The binder in this study covers a mostly helical surface of the Peptidase M4 C-terminal domain-containing protein from Actinomycetes. Aromatic and aliphatic side chains lie there beside charged ones, with loops at the edges. The binder is a 94-residue miniprotein, and each round compares a mutant of it with the parent, the best design so far. All structures and outcomes here are computed predictions, unverified by experiment.

Target sequence: MHYSSGPLNHWFYLASEGSGAKTVNGVSSNSPTCNNKPVTGAGRDVAAKVWYATLTNELTSRSGYAEAREGAIRQAKAIYGKGSAQCTSVAAAFDGIAVPAGTQTCSN

Starting binder: MTLEELLEKIKNIESKEQAIEVLKNVLEFEDKDELNKIKKENAERLAEAIEKFHPEDGLGVFVAAVLISNGADDNGLSSEERKEMLNFAIERLQ

Co-folded model of the target and the binder:
Amino acid sequence: MHYSSGPLNHWFYLASEGSGAKTVNGVSSNSPTCNNKPVTGAGRDVAAKVWYATLTNELTSRSGYAEAREGAIRQAKAIYGKGSAQCTSVAAAFDGIAVPAGTQTCSN
Amino acid sequence: MTLEELLEKIKNIESKEQAIEVLKNVLEFEDKDELNKIKKENAERLAEAIEKFHPEDGLGVFVAAVLISNGADDNGLSSEERKEMLNFAIERLQ
């Protein structure tokens, strides 16, 4: 894949842990969003399962961030269902790193 | 190997090869109940080491999530899914 590490690592953190200030090993951190909207994390298990399914079932060496978003939302729906909180967190995390929505939404 | 030995290896990762070795140790760890006692901070240390050597696709954070997953609810990873994901991570690091 032809991604830089920053945005995708940020997406993973947002989808798993959510946005906002957190304390890690006694050190405060903040995971902001590019759109100033909060993200509710779905947990590391959910983010890992969705990202694994996307990497293995959806993406190719030619895939970009838009394709990653489309695949991740499709996989989140397949695993957790349309309208699920898990899918909502996945989509919101992509919004939070400024990857625009395509045809896949958590409703369709 | 013991859980304490594994945790010491995680703490001392200084190369990509050592990170791969640690993942292989986790994959083949015989006492899965004891392995499930890995704390979040140790998983995050491994994640940081992996992200240093493979910064492209969130692999380090992915591995941390896999290590601390306990499969306790509808969202959890099965033992077989965990193994599959660890093998995937080992392949990506190579």

Round 1 tests E51D. As long as it is included, the binder is predicted to outbind the starting design by far. The model cannot place the starting binder reliably, but with this shorter acid in helix 3 it settles, with Asp51 grazing the target's Tyr3. So light a contact does not explain the gain. The mutant becomes the parent.

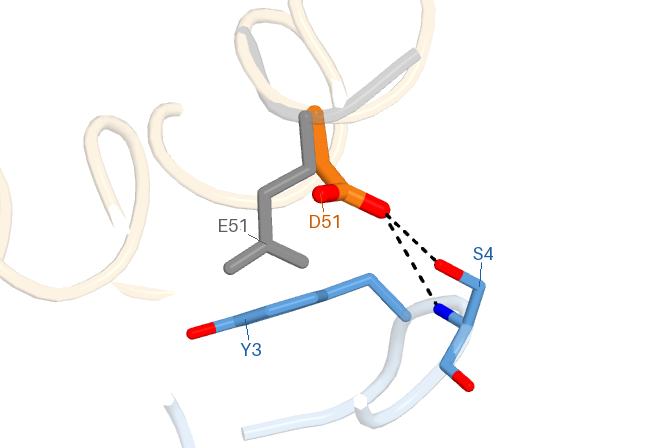
E51D near the target's Tyr3 and Ser4, with the old binder laid onto the new pose, the old side chain gray, the new one orange and target residues blue. These views use one predicted model apiece and draw its polar contacts as dashes; the text follows the consensus of the predictions, so the two can differ.

Round 2 tests I68K. If it were made, binding would probably improve. Ile68 in helix 4 rests against the target's Arg44, and lysine keeps that contact despite the like charge. Elsewhere, Asp51 and Ser69 gain hydrogen bonds to the target's Ser5 and Asp45, while Glu81 loses its salt bridge to the target's Lys49 and Met85 leaves the target's Ala48. The benefit may come from this rearrangement. I68K is carried forward.

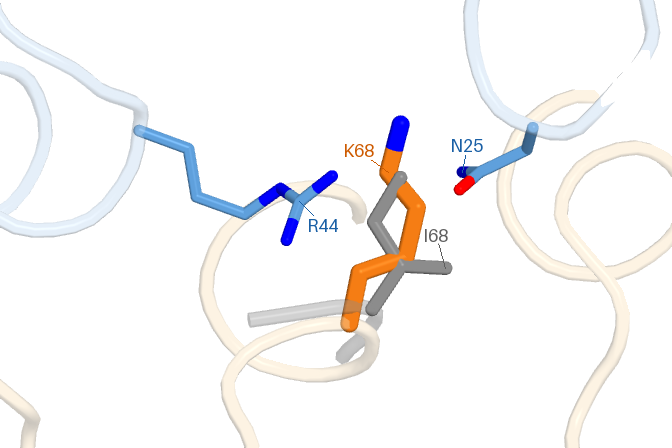
I68K with the target's Asn25 and Arg44.

Round 3 tests R45H, which is predicted to be binding-neutral. Neither arginine nor histidine at this helix 3 position makes lasting contact with the target, so the parent stays as it is.

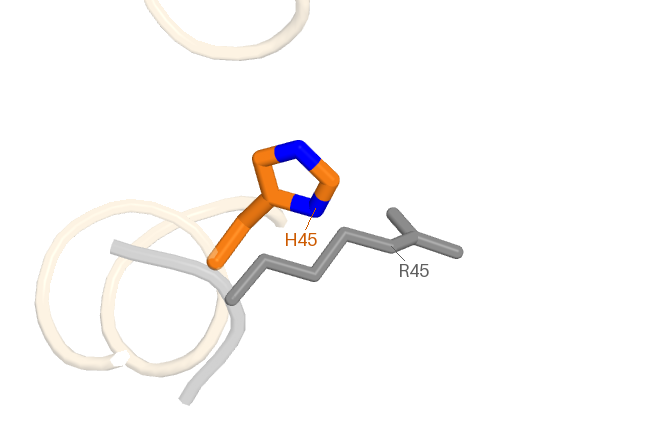
R45H, with no target residue close enough to draw.

Round 4 tests D57F+D74L+N75H, all in loops. From what the model says, the set likely diminishes binding greatly. Asp57 makes a backbone hydrogen bond with the target's Trp51 and leans on its Leu55; phenylalanine lies against the target's Leu8 and Trp51 without that bond. Position 74 stays out of contact, position 75 remains marginal, and Asp51 loses its bond to the target's Ser5. Greasy contact may be a poor trade for hydrogen bonds, though no single mutation can be blamed.

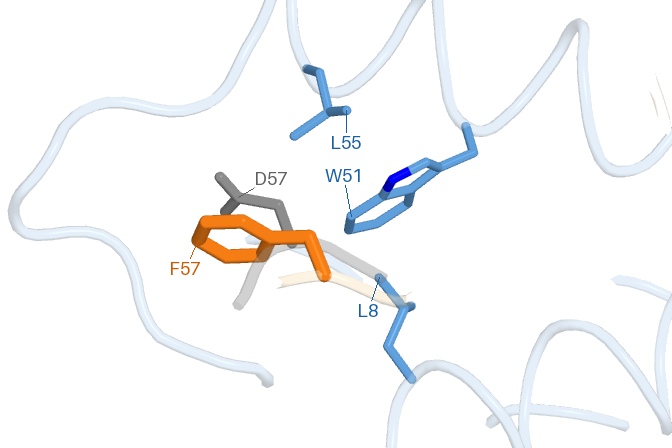
D57F with the target's Leu8, Trp51 and Leu55.

Round 5 tests D51S+G58L+F62V. With these included, the binder is expected to fall far short of the parent. Ser51 drops the aspartate's hydrogen bonds to the target's Ser5 and Asn9, while Leu58 presses on the target's Leu8, Asn9 and Trp51, which glycine only brushed. Phe62 in helix 4 nestles among the target's Phe12, Ala48, Trp51 and Tyr52, whereas valine hardly reaches Trp51. The pose shifts, plausibly because that hydrophobic patch is left underfilled.

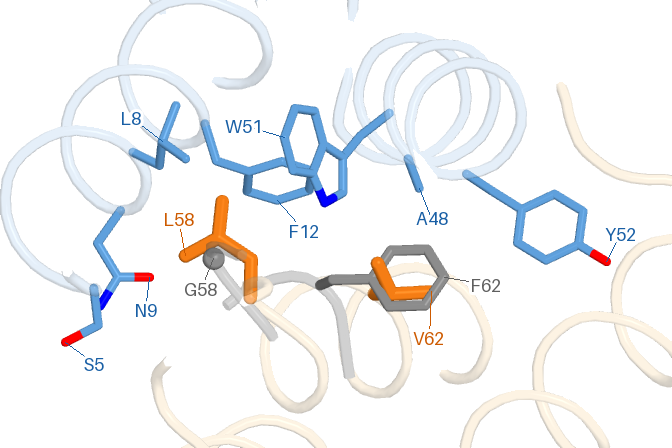
G58L and F62V with the target's Ser5, Leu8, Asn9, Phe12, Ala48, Trp51 and Tyr52.

Round 6 tests D51G. Were it made, binding would probably be compromised. Glycine has no side chain to accept hydrogen bonds from the target's Ser5 and Asn9, and it may also loosen helix 3. Since glutamate also fares poorly here, the site seems to suit a short carboxylate.

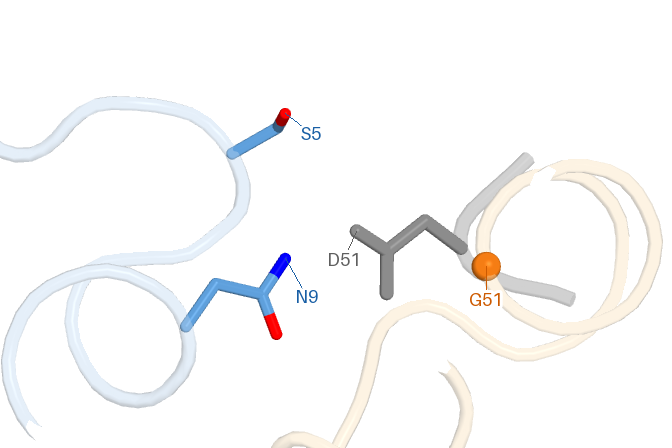
D51G with the target's Ser5 and Asn9.

Round 7 tests A65G, a large predicted loss for binding. Ala65 in helix 4 sits against the target's Phe12 and Arg44, while glycine only skims its Phe12 and Ala48. Phe62 also loses the target's Phe12, and Asp51 its bond to Ser5. The methyl group probably both fills a small space and steadies the helix.

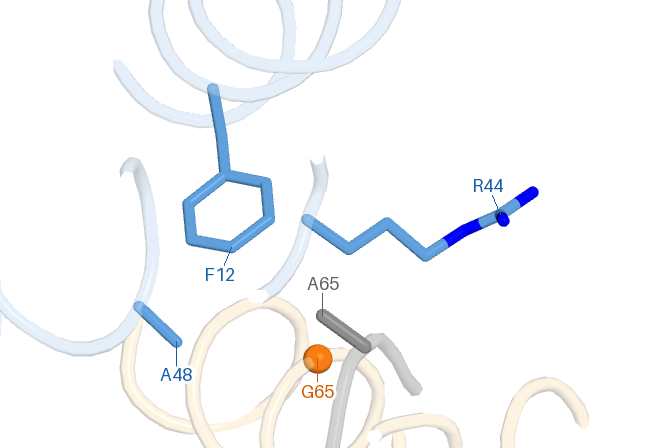
A65G with the target's Phe12, Arg44 and Ala48.

Round 8 tests D33G+K40H+R45H. According to the model, the combination likely enhances binding. In helix 3, Lys40 merely rests on the target's Asn25, but histidine hydrogen-bonds to it. Positions 33 and 45 stay clear of the target. Asp74 and Glu81 form salt bridges with the target's Arg44 and Lys49, while Ala65 leaves Arg44 and Ser69 loses its bond to the target's Asp45. R45H alone looked neutral and His40 is a plausible contributor, but its effect cannot be separated from that of D33G. All three enter the parent.

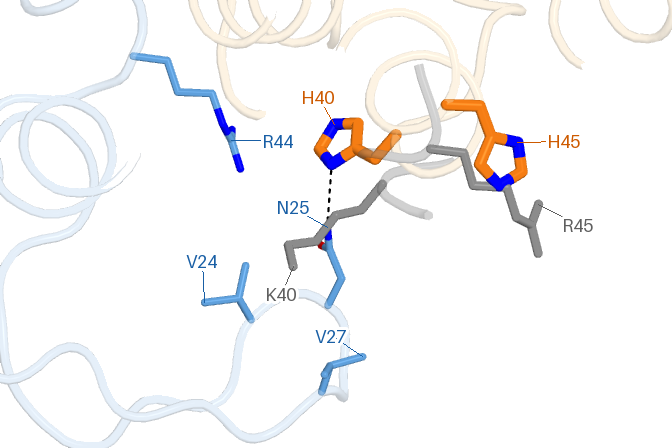
K40H and R45H with the target's Val24, Asn25, Val27 and Arg44.

Round 9 tests P55Y. As long as it is present, the binder is predicted to underperform the parent. Pro55, in a loop, makes a main-chain hydrogen bond with the backbone of the target's Ser5. Tyrosine only brushes Ser5 and the neighboring Gly6, suggesting that proline's rigidity holds the loop in bonding position.

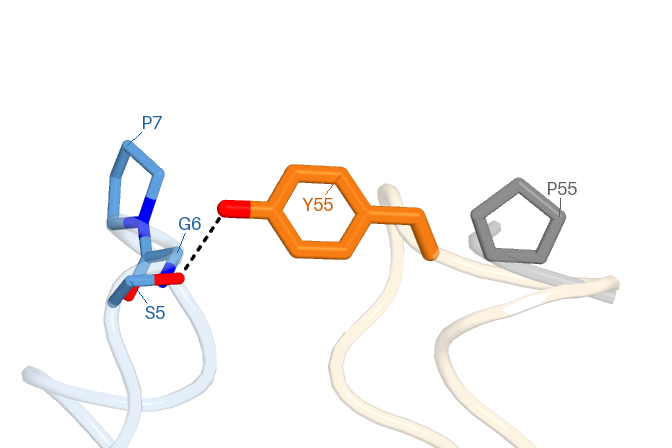
P55Y with the target's Ser5, Gly6 and Pro7.

Round 10 tests F88H. If it were made, binding would probably suffer badly. Phe88 in helix 5 lies across the target's Tyr52, Leu55 and Thr56, and with histidine the model finds no dependable arrangement of the complex. A smaller, polar ring appears ill suited to this largely nonpolar patch.

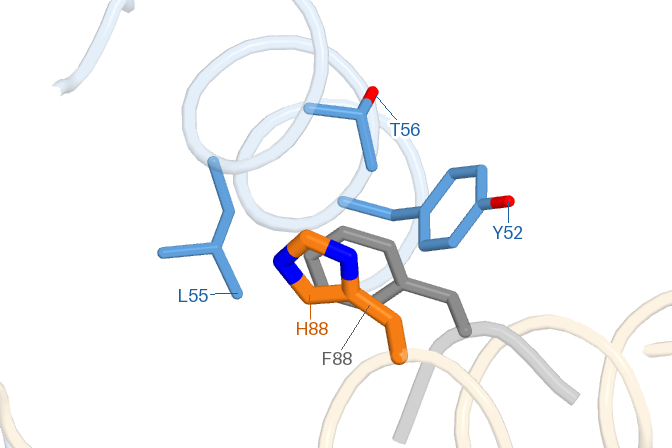
F88H with the target's Tyr52, Leu55 and Thr56.

Round 11 tests E81I, which is modelled as a major loss for binding. Glu81 in helix 5 pairs with the target's Lys49. Isoleucine cannot complement that charge, which may be why the binder's placement becomes uncertain.

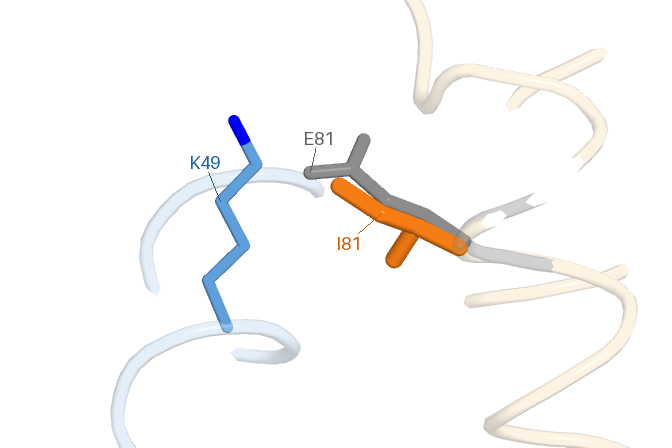
E81I and the target's Lys49, with the mutant laid onto the parent's pose.

Round 12 tests L77F. The model suggests that it sharply diminishes binding. Leu77, in a loop, fits against the target's Asp45 and Lys49, and phenylalanine reaches its Ala48 as well. Yet Pro55 loses its backbone bond and Met85 comes off the target's Lys49, so the larger ring may pry other parts of the interface apart.

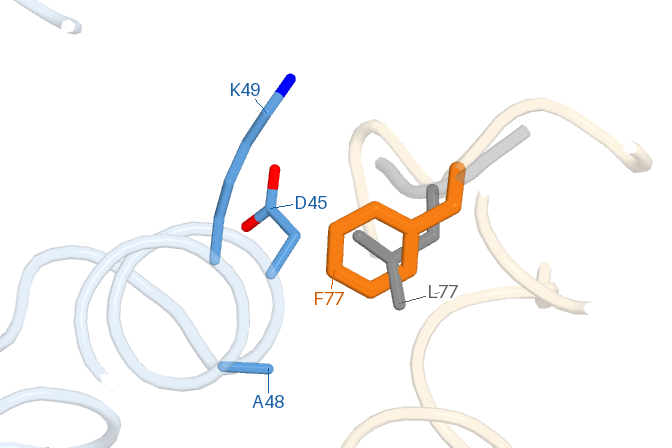
L77F with the target's Asp45, Ala48 and Lys49.

Round 13 tests D51S+P55S+E56M. With these in place, the binder is expected to trail the parent by a wide margin. In this parent, Asp51 only grazes the target's Ser5 and Asn9, as does serine. Met56 swaps faint contacts with the target's His2 and Tyr3 for equally faint ones with its Leu8 and Tyr65. Ser55 lacks the proline's backbone bond, and Asp57 slips off the target's Leu55. This echoes P55Y, although any of the mutations may contribute.

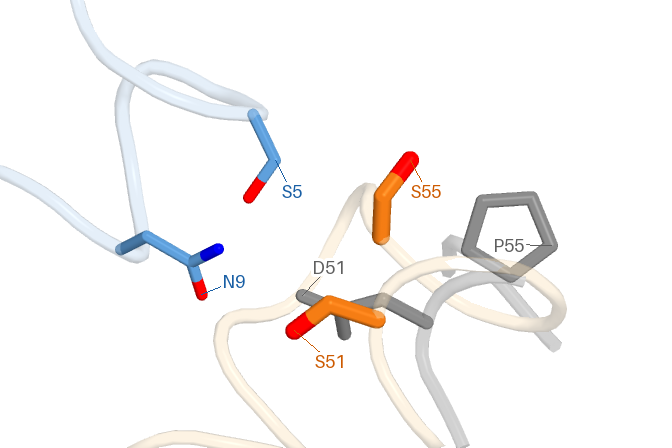
P55S and D51S with the target's Ser5 and Asn9.

Round 14 tests A65V+E81L+F88L. If these were made, binding would probably be severely compromised. The model can no longer seat the binder with confidence. The set adds bulk beside the target's Phe12, removes the charge facing its Lys49, and takes the ring from its Tyr52, Leu55 and Thr56. Any of these could be responsible.

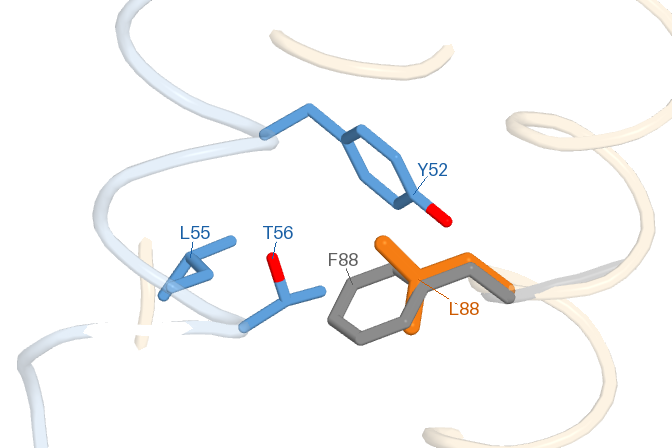
F88L and the target's Tyr52, Leu55 and Thr56, with the mutant laid onto the parent's pose.

Round 15 tests R92I, a steep loss in predicted binding. Arg92 in helix 5 just reaches the target's Leu55, and isoleucine makes no lasting contact. That small difference does not account for the result.

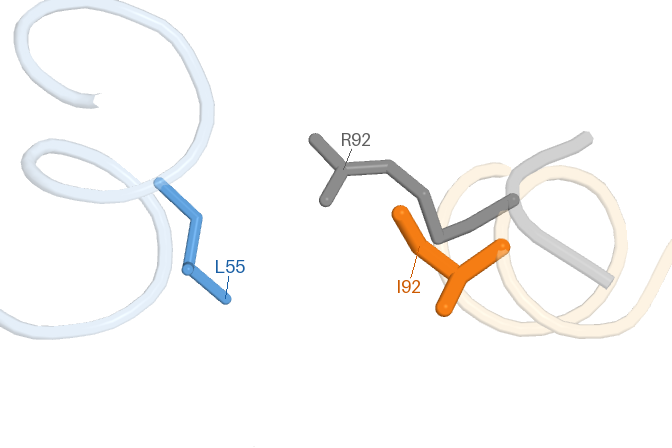
R92I with the target's Leu55.

Round 16 tests E44M. From what the model says, it likely weakens binding. Neither side chain at this helix 3 position engages the target steadily. His40 and Ser69 gain contacts with the target's Asn25 and Asp45, but Asp74 loses its salt bridge to the target's Arg44, so the cost may be indirect.

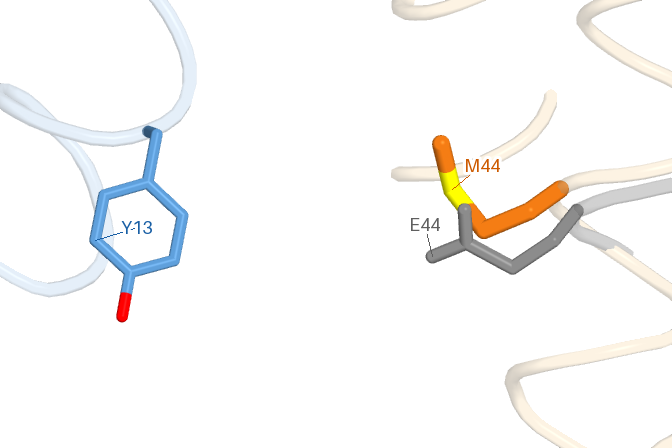
E44M with the target's Tyr13.

Round 17 tests F88Y. As long as it is included, the binder is predicted to lag far behind the parent. Tyrosine still covers the target's Tyr52, Leu55 and Thr56, but the pose shifts, bringing Asn75 against the target's Asp45 and breaking Pro55's backbone bond. There may be no comfortable place for the added hydroxyl.

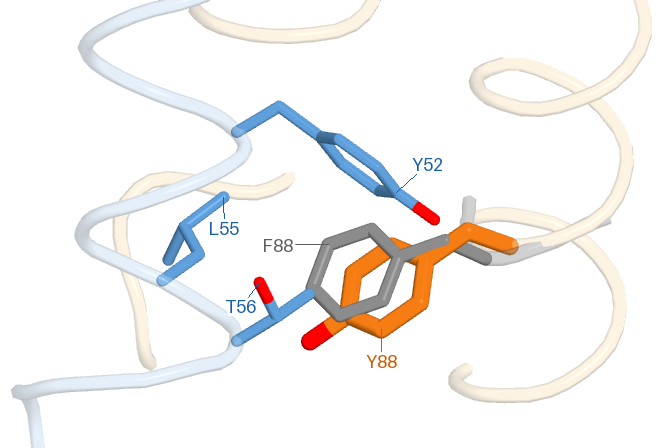
F88Y with the target's Tyr52, Leu55 and Thr56.

Round 18 tests H40D+F62V+F88V. Were these made, binding would probably be much poorer. Asp40 trades the hydrogen bond to the target's Asn25 for a salt bridge with its Arg44. Val62 only skims the target's Trp51 and Leu55, and Val88 keeps just Leu55. The binder shifts, and Pro55 and Asp57 lose their backbone bonds. The new charge pair apparently cannot offset the missing rings.

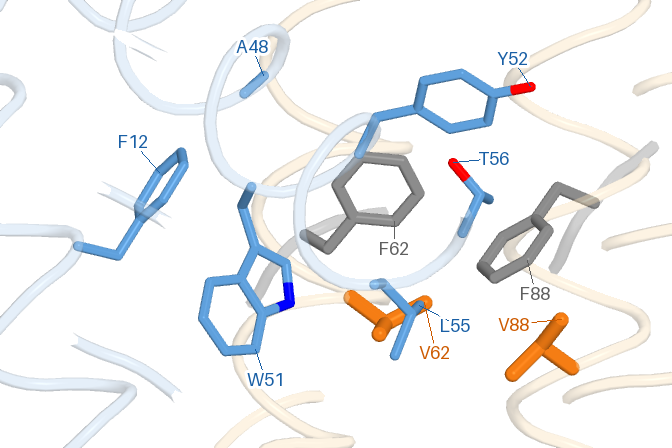
F62V and F88V with the target's Phe12, Ala48, Trp51, Tyr52, Leu55 and Thr56.

Round 19 tests E84Y, which is computed to be a large loss for binding. Glu84 in helix 5 both lies against the target's Tyr52 and hydrogen-bonds to it. With tyrosine, no reliable pose emerges, perhaps because the bulky ring cannot reproduce that fit.

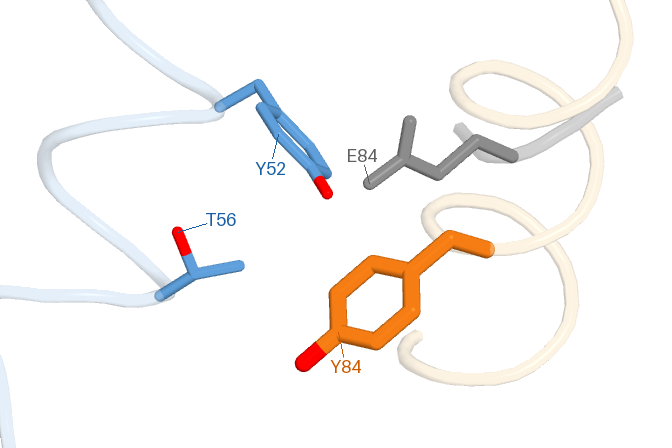
E84Y with the target's Tyr52 and Thr56.

The best design overall is the round 8 parent, carrying D33G+K40H+R45H+E51D+I68K. It has a confidently modelled interface and is predicted to bind far better than the starting design.

Final binder: MTLEELLEKIKNIESKEQAIEVLKNVLEFEDKGELNKIKHENAEHLAEAIDKFHPEDGLGVFVAAVLKSNGADDNGLSSEERKEMLNFAIERLQ

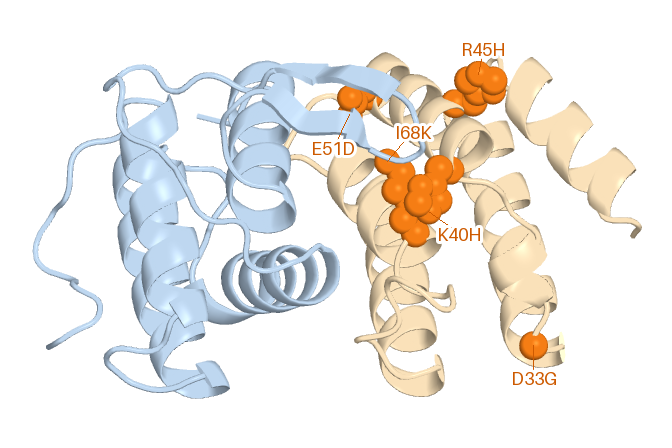
The final complex, with the target pale blue, the binder pale orange and side chains that differ from the start as orange spheres.

For this target, the predictions favor a snug hydrophobic center. The binder's Phe62 sits among the target's Phe12, Ala48, Trp51 and Tyr52, and its Phe88 covers the target's Tyr52, Leu55 and Thr56. The binder's Val61, Ala65, Leu77 and Met85 fill in around them.

Around that center, the model favors matched polar partners: acids at binder positions 74 and 81 for the target's Arg44 and Lys49, Glu84 for its Tyr52, and probably His40 for its Asn25. It also prefers Asp51, Lys68, and a loop in which Pro55 and Asp57 make backbone hydrogen bonds with the target's Ser5 and Trp51.

The predictions argue against shrinking the two phenylalanines, adding polarity at 88, putting glycine at 65, enlarging Leu77, or replacing the interface acids with hydrophobic residues. Even the binder's Glu44 and Arg92, which make little or no contact, appear worth keeping.